User: The target is an arthropod carbonyl reductase [NADPH] 1, possibly just one domain of it, and the binder is a nanobody.

Target: MAQRVAVVTGSNKGVGFAIVRALCSKFEGDVFLTARNEERGKAAVEKLKSEGLNPKFHLLDIENTESIKSLAGFLKKEYGGLDVLVNNAAIAYKVNIFIV

Starting nanobody: QVQLQESGGGSVQPGGSLTLSCAASGYTDDIIMVGWFRQAPGKENEGVAAIVMDDGTTTYADSVKGRFTISRDNAKDTVYLRMNSLKPEDTAIYYCASLTLDPRYNRLDDYWGQGTQVTVSS

The predicted pose of the binder on its target:
């Protein structure tokens, strides 16, 4: 069975960061912290790791179609799709149970 | 399961104030975040403000910053949207929505209220 995966947009700071922290504690599966700046994104991951959590990182600029396609391709390849997307910018999400 | 009920909508003149309430019931401990959204006639739904229930972190749409304030009660069962300096373009149906995670089933869901009308006109 494919590993469950959740992705939070714009999550290196603020509300998105708090959502990642909460999901890391509660969601069974991988939780991706995203940012359009790799350095700031990885710093945010290290902060959560110092709290005993294990988020993953992926680069994402929601205003850039190629960046979105890159993440979608990665998720399809590594996880067979996406289970949860939390769109921090619009507070919208879609929950999918992935079956391949 | 979570149920949300908005209240506090109404009509007000430009420059006026209203406070909306979002009362949550059911499995409210599963709520991660509550947000306010609005939909004006002929427009798409847009996010207005949100609050993360565990730590109180807030965010606002640019169009409402400095005029609207989102808050929660100590029991975390009610979320408020205080709207000051209201403008005609704030006229919309306002919805509250929750992001929930059921830890027993590892399931994320969203729940929406029925909406409350806010009308700003002279």
């Amino acid at each position: 069975m494919a590993q469950r995966v959740a992705v939070v947009t714009g999550s290196n700071k603020g509300v998105g960061f708090a959502i990642v922290r909460a999901l890391c504690s509660k969601f069974e599966g991988d939780v991706f912290l995203t940012a359009r700046n790799e350095e700031r994104g990885k710093a945010a991951v290290e902060k959560l790791k110092s709290e005993g959590l294990n988020p993953k990182f992926h680069l994402l600029d929601i205003e850039n179609t190629e960046s979105i396609k890159s993440l979608a391709g990665f998720l399809k390849k590594e996880y067979g799709g996406l289970d949860v997307l939390v769109n921090n910018a619009a507070i919208a999400y879609k929950v999918n149970i992935f079956i391949v | 399961q979570v149920q949300l009920q908005e209240s506090g909508g109404g009509s007000v003149q430009p420059g006026g104030s209203l406070t909306l309430s979002c009362a949550a019931s059911g499995y409210t401990d599963d709520i991660i975040m509550v947000g306010w959204f609005r939909q004006a006639p002929g427009k798409e739904n847009e996010g207005v403000a949100a609050i993360v229930m565990d730590d109180g972190t807030t965010t606002y749409a640019d169009s409402v910053k400095g005029r609207f304030t989102i808050s929660r009660d100590n029991a975390k069962d009610t979320v408020y949207l205080r709207m000051n300096s209201l403008k005609p373009e704030d006229t919309a149906i306002y919805y509250c929505a929750s992001l929930t995670l059921d830890p027993r089933y590892n399931r994320l869901d969203d729940y929406w209220g029925q909406g409350t009308q806010v009308t700003v006109s002279s």

What is the site like?

Expert: It is a hydrophobic helix and strand with charged edges. All structures and outcomes here are computed predictions, unconfirmed by measurement. Numbering is sequential along each chain.

The binder's Met33, Val52, Leu99 and Leu108 cover target Val15, Ala18, Ile19, Leu23, Val84 and Val86. At the edge, binder Asp54 forms a salt bridge with target Lys26.

User: Is the L101R variant a stronger or weaker binder than our starting baseline?

Expert: Weaker, by prediction. Leu101 in CDR3 rests against target Lys26 and Phe27, while the arginine variant cannot be placed reliably. A positive charge probably suits neither the lysine nor the greasy ring.

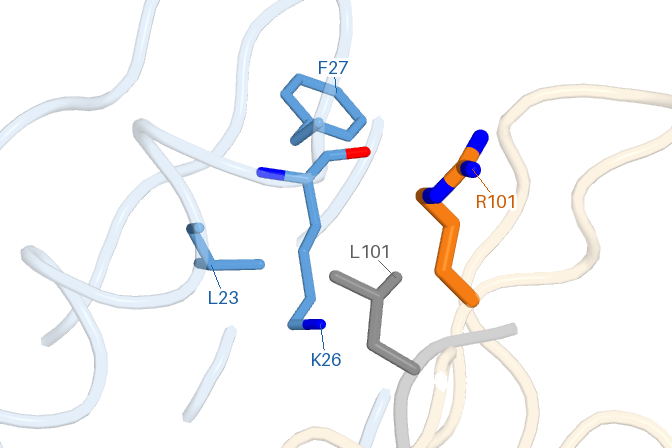
L101R is shown near target Leu23, Lys26 and Phe27, with the old side chain gray, the new one orange and target residues blue. Here and below, any dashes link polar atoms that lie close in one sampled model; the discussion ignores those that don't recur across predictions.

User: Does N106S do anything to binding at all?

Expert: Not really, it's predicted to be neutral. Asn106 in CDR3 touches target Phe27 and hydrogen bonds with Arg4 and the Glu28 backbone. Serine loses those bonds but lies against Arg4 and Phe27 in a shifted pose, so the bonds seem dispensable.

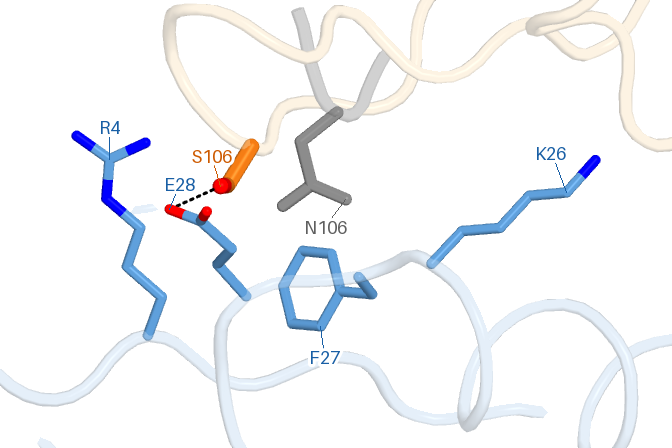
N106S is shown with target Arg4, Phe27 and Glu28.

User: Would swapping the baseline for the D110Y variant improve our hit?

Expert: No, it's a lateral change in the model. Asp110 in CDR3 has no consistent partner, and tyrosine reaches target Val95. That added contact brings no evident benefit.

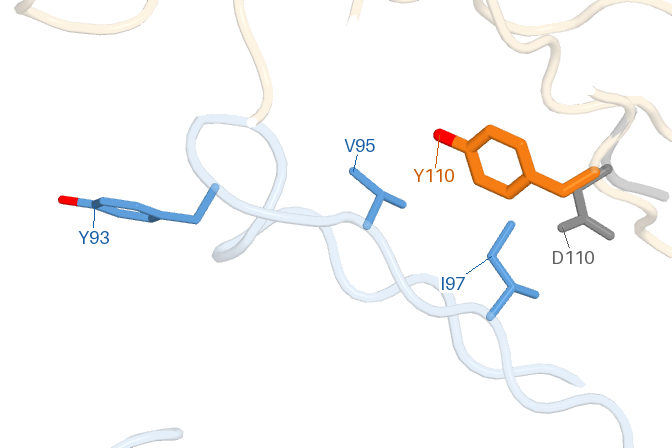
D110Y appears beside target Tyr93, Val95 and Ile97.

User: For binding, is L99Y an upgrade or a downgrade?

Expert: Neither; a predicted sideways move. This CDR3 position trades target Val86 for Val95. The pose shifts, costing binder Asn106 its bond to target Arg4 and binder Leu108 its contact with Leu23. The ring seems to be accommodated by rearrangement.

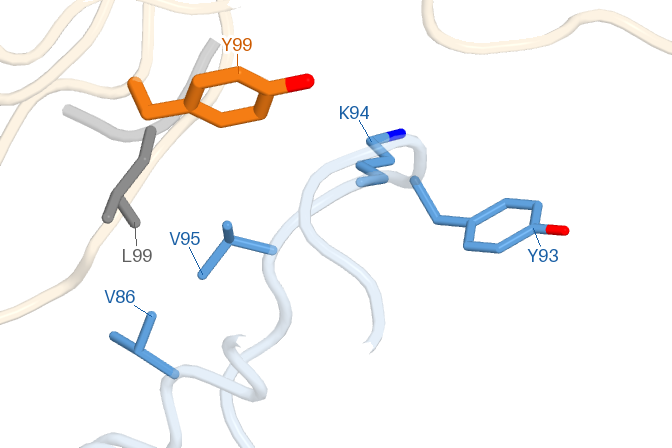
L99Y is drawn with target Val86 and Val95.

User: Is the D55S variant stronger or weaker?

Expert: Neither, it's modelled about on par. Asp55 in CDR2 only grazes target Ala18 and Arg21, and serine still grazes Ala18, so there is apparently little to lose in this pose.

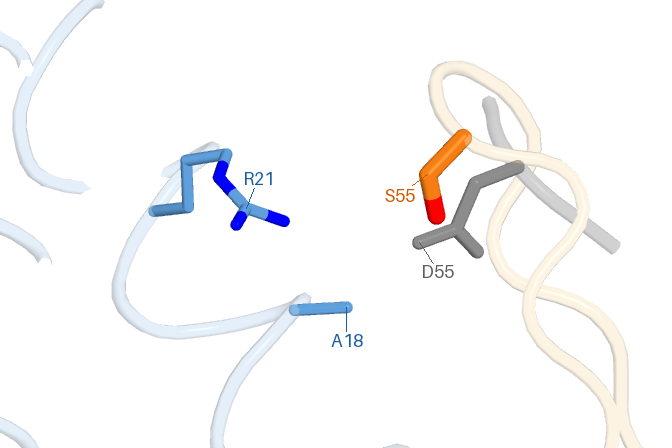
D55S is shown near target Ala18 and Arg21.

User: Does L108Y affect binding?

Expert: Yes, it's predicted to weaken it. Either side chain at this CDR3 position meets target Leu23 and Val84, but tyrosine moves the pose. Its rigid ring and hydroxyl may fit this aliphatic patch less well.

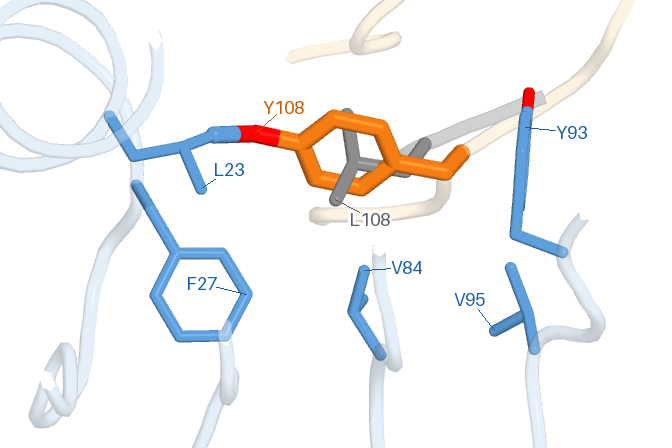
L108Y appears with target Leu23, Phe27 and Val84.

User: Would V52R+N106M+L108R improve our hit?

Expert: No, it's a large predicted setback, leaving no dependable pose. In the baseline, Val52 in CDR2 covers target Val15 and Ala18, Asn106 bonds to target Glu28, and Leu108 covers target Leu23 and Val84. Charges on both hydrophobic patches are a plausible cause, though the changes aren't separated.

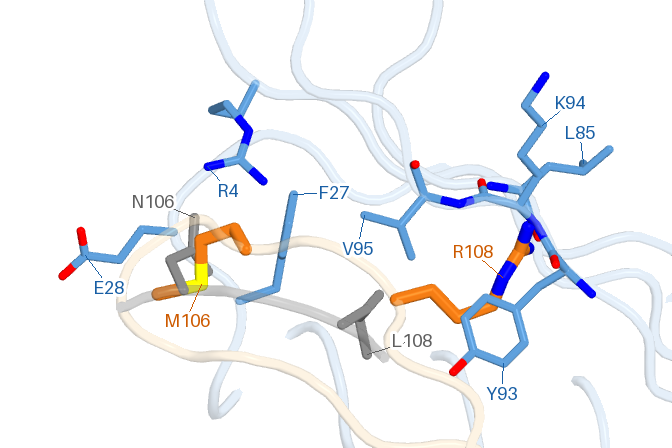
L108R and N106M, laid onto the earlier design's pose, are shown near target Arg4, Phe27, Glu28 and Tyr93.

User: Is D109Y an upgrade or a downgrade?

Expert: A predicted upgrade, and it becomes the baseline. Asp109 in CDR3 has no stable contact. Tyrosine just brushes target Ile97, while binder Leu99 gains target Val95. So light a touch explains little, but removing a charge near this hydrophobic loop may help.

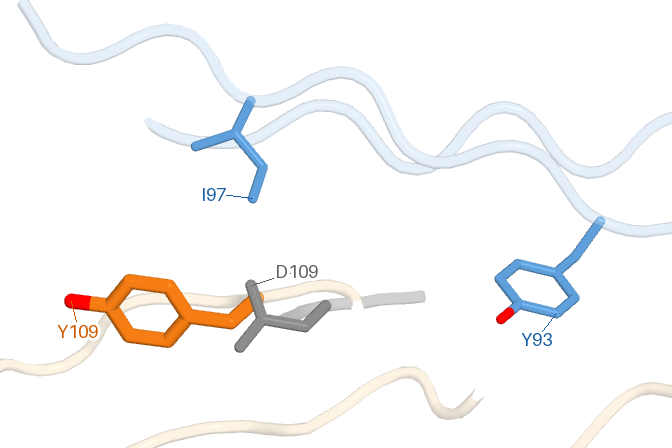
D109Y is drawn beside target Tyr93 and Ile97.

User: Is V52S stronger or weaker than that baseline?

Expert: Weaker, in the prediction. Valine began against target Val15 and Ala18, whereas serine holds nothing steadily and the pose shifts. Binder Met33 and Phe37 leave target Tyr93 for Ala18 and Val15, respectively. Binder Asp55 loses a salt bridge the baseline makes with target Arg21, and binder Glu44 nears the like-charged target Glu63. Valine's nonpolar bulk probably helps position CDR2.

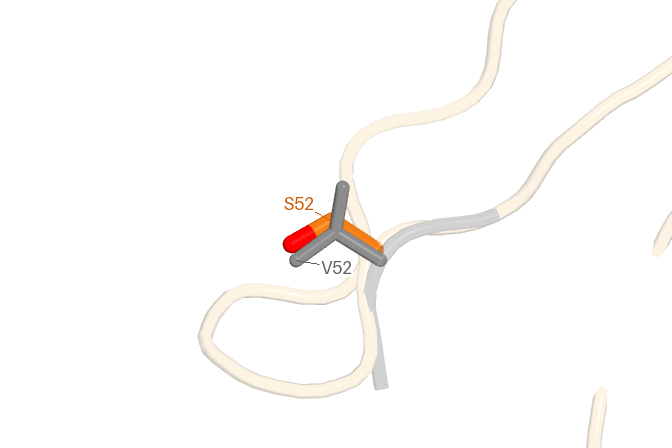
V52S is shown with the old binder laid onto the new pose and no target residue close enough to draw.

User: Does D54S+L108Y+Y109R do anything to binding?

Expert: Yes, it greatly weakens predicted binding, and no trustworthy pose emerges. It removes the acid that pairs with target Lys26, the leucine on target Leu23, Val84 and Ile97, and the newly adopted tyrosine. L108Y is unfavorable alone, but each change's share here is unknown.

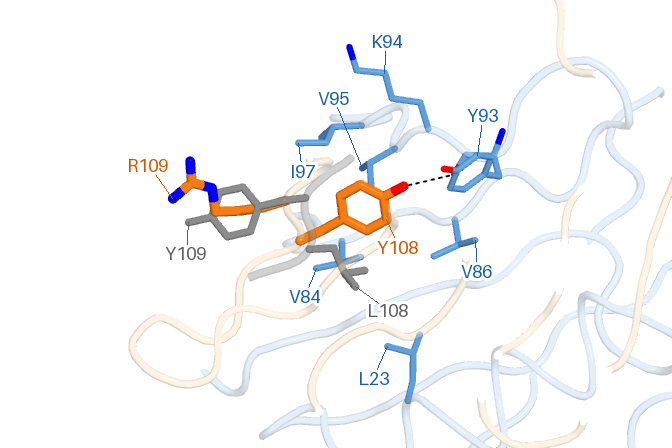
L108Y and Y109R appear with target Leu23, Val84 and Ile97.

User: Would swapping in D30W improve our hit?

Expert: Yes, it's a computed improvement and joins D109Y in the baseline. Asp30 in CDR1 has no regular partner, while tryptophan lies against target Lys26, plausibly using its broad ring to cover the lysine's hydrocarbon stem. Binder Ile32 gains target Ala22, binder Leu99 trades target Tyr93 for Ile97, and binder Thr57 leaves target Gly14.

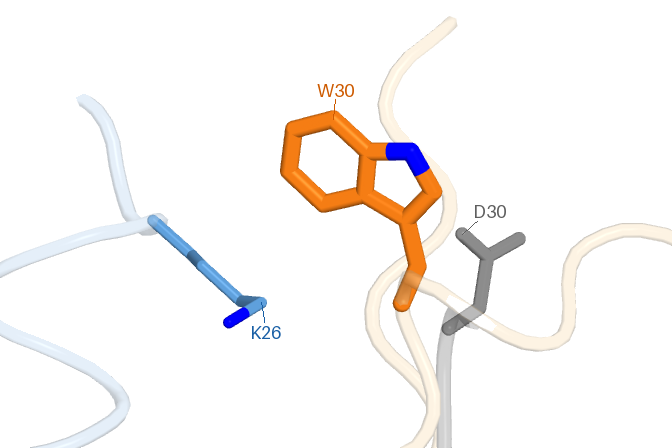
D30W is shown beside target Lys26.

User: Is V52I+T57H+L99S an upgrade or a downgrade?

Expert: A steep predicted downgrade, with no reliable placement. In CDR2, Val52 touches target Ala18 and Thr57 touches Val15 and Ala18, while CDR3's Leu99 meets target Ile97. Larger residues may crowd the helix, and serine may forfeit hydrophobic contact, but no single change can be blamed.

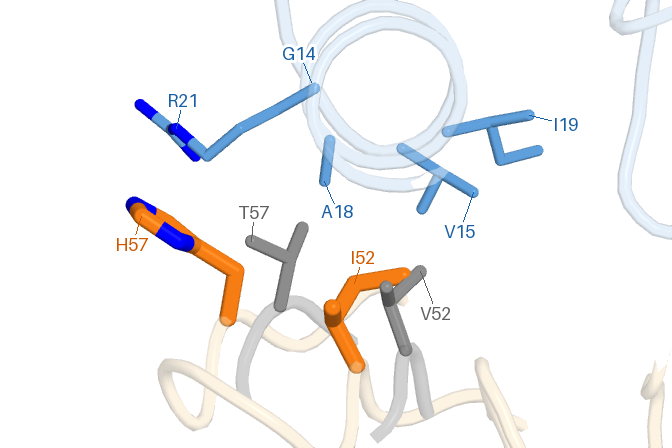
V52I and T57H are drawn with target Gly14, Val15 and Ala18.

User: Is A50S+L99F+R107S a stronger or weaker binder?

Expert: Weaker, as modelled. In CDR2, Ser50 skims target Val15, where alanine had no lasting contact. In CDR3, position 107 trades a faint touch on target Arg4 for one on Val84, and Phe99 only grazes the Ile97 that leucine sat against. Binder Met33 also loses target Ile19, suggesting looser packing overall.

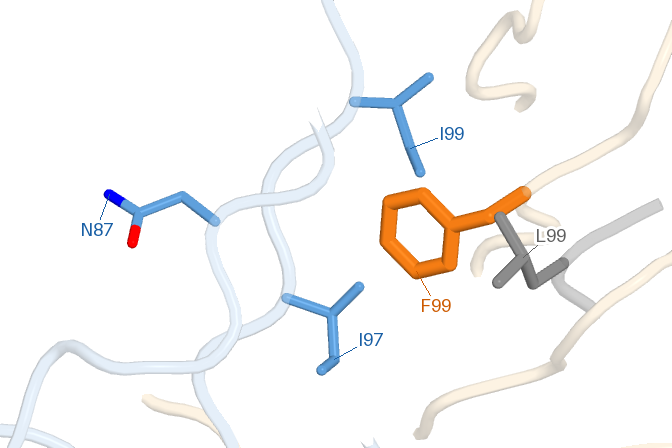
L99F appears near target Asn87, Ile97 and Ile99.

User: Does W30F+L99G+L101Q make any difference?

Expert: Yes, expected binding falls sharply, and the pose becomes uncertain. The replaced residues cover target Lys26, Ile97 and Phe27. A smaller ring, a missing side chain and a polar amide all reduce hydrophobic surface, which may explain their joint effect.

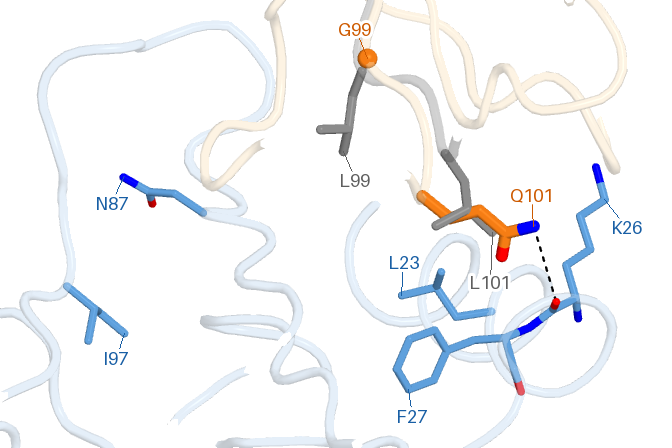
L101Q and L99G are shown with target Lys26, Phe27 and Ile97.

User: Would moving to D55W+N106L+L108F improve our hit?

Expert: No, it's a major computed setback, without a credible pose. In the baseline, Asp55 pairs with target Arg21, Asn106 bonds to the target's Glu28 backbone, and Leu108 meets target Leu23 and Ile97. Losing polar partners while adding bulk may be too much together, although serine is tolerated at 55 or 106 in the starting design.

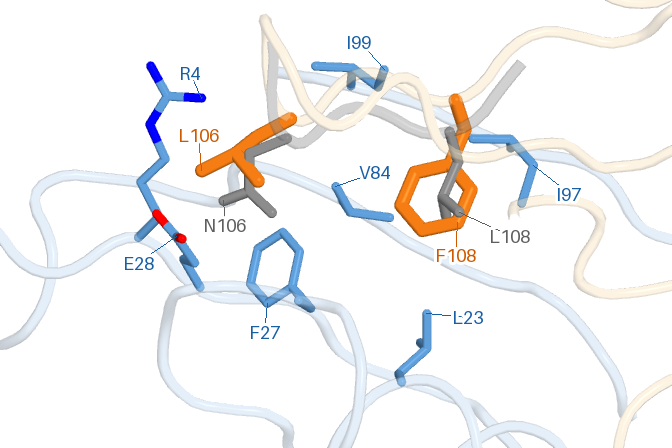
L108F and N106L are drawn near target Leu23, Phe27, Glu28 and Ile97.

User: Is M33L an upgrade or a downgrade?

Expert: Neither; the prediction is a sideways move, so it isn't kept. Leucine preserves this CDR1 position's contact with target Ile19, as suits a similarly sized hydrophobe. Binder Tyr105 gains a backbone hydrogen bond to target Arg4 without clear benefit.

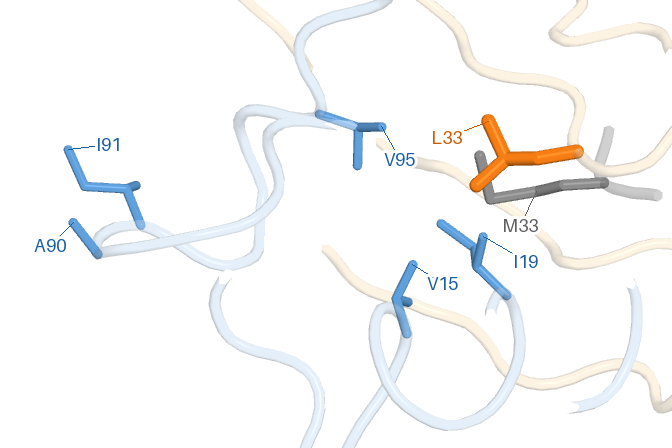
M33L appears with target Val15, Ile19 and Val95.

User: Is the D29S variant stronger or weaker than the baseline?

Expert: Neither, it's predicted to be about level. Both side chains at this CDR1 position only brush target Lys26, so the charge seems to matter little.

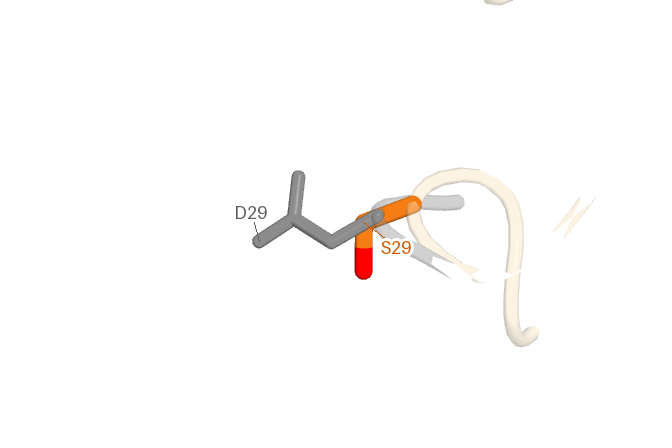
D29S is shown with no target residue near enough to draw.

User: Does M33L+T58Y+L99M do anything to binding?

Expert: Yes, it strengthens predicted binding and becomes the baseline. Binder Leu33 keeps target Ile19 and adds Ile97. Binder Met99 spans target Ile19, Val86 and Ile97, where leucine met only Ile97. In CDR2, Tyr58 grazes target Val15 as threonine did. Binder Ile32 also gains target Lys26, and binder Thr57 regains Gly14.

Flexible methionine may fill the space between helix, strand and loop better. However, only M33L is examined alone, where it's neutral, so the credit belongs to the combination.

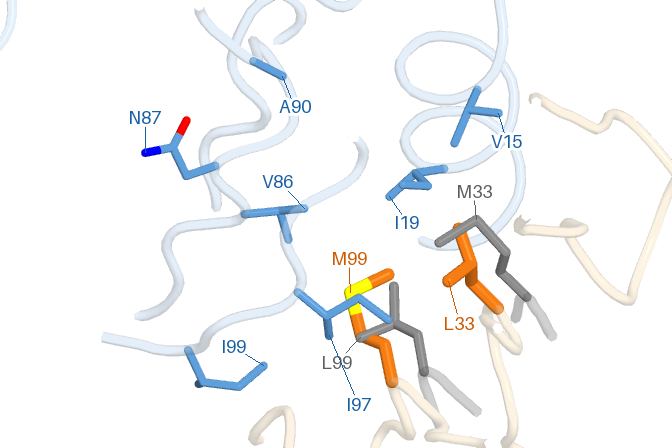
L99M and M33L are drawn with target Ile19, Val86 and Ile97.

User: Which design comes out best overall?

Expert: The one carrying D30W+M33L+T58Y+L99M+D109Y. It is predicted to bind far better than the start, with a confidently modelled interface.

Its sequence: QVQLQESGGGSVQPGGSLTLSCAASGYTDWIILVGWFRQAPGKENEGVAAIVMDDGTYTYADSVKGRFTISRDNAKDTVYLRMNSLKPEDTAIYYCASMTLDPRYNRLYDYWGQGTQVTVSS

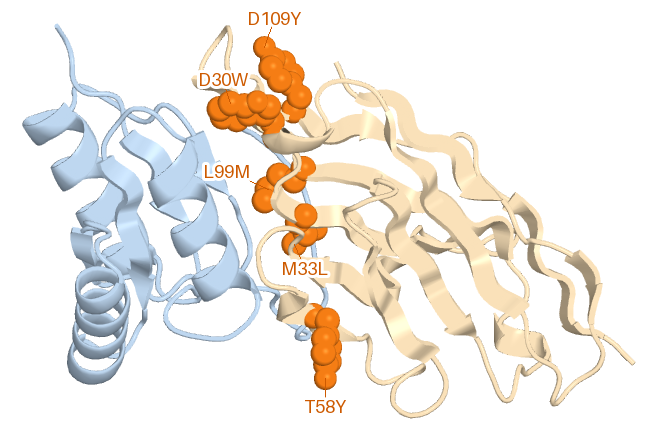
The whole complex shows the target in pale blue, the binder in pale orange and side chains that differ from the start as orange spheres.

User: What does this target want from a binder?

Expert: The predictions favor a largely aliphatic center: binder Ile32, Leu33, Met99 and Leu108 over target Ile19, Leu23, Val84, Val86 and Ile97. Compact binder residues Val52, Thr57 and Thr59 suit the surface around target Val15 and Ala18.

At the edge, they favor surrounding target Lys26 with binder Trp30 and Leu101 for packing and Asp54 for charge, and they prefer tyrosine to aspartate at binder position 109. Binder Asp55 and Asn106 provide polar partners for target Arg21 and Glu28, though each tolerates serine in the starting design.

They disfavor arginine at binder position 101, serine at 52 and tyrosine at 108. Aromatic rings at 99 show no benefit, and combinations that put charged, polar or tiny side chains in place of the interface leucines fare very poorly.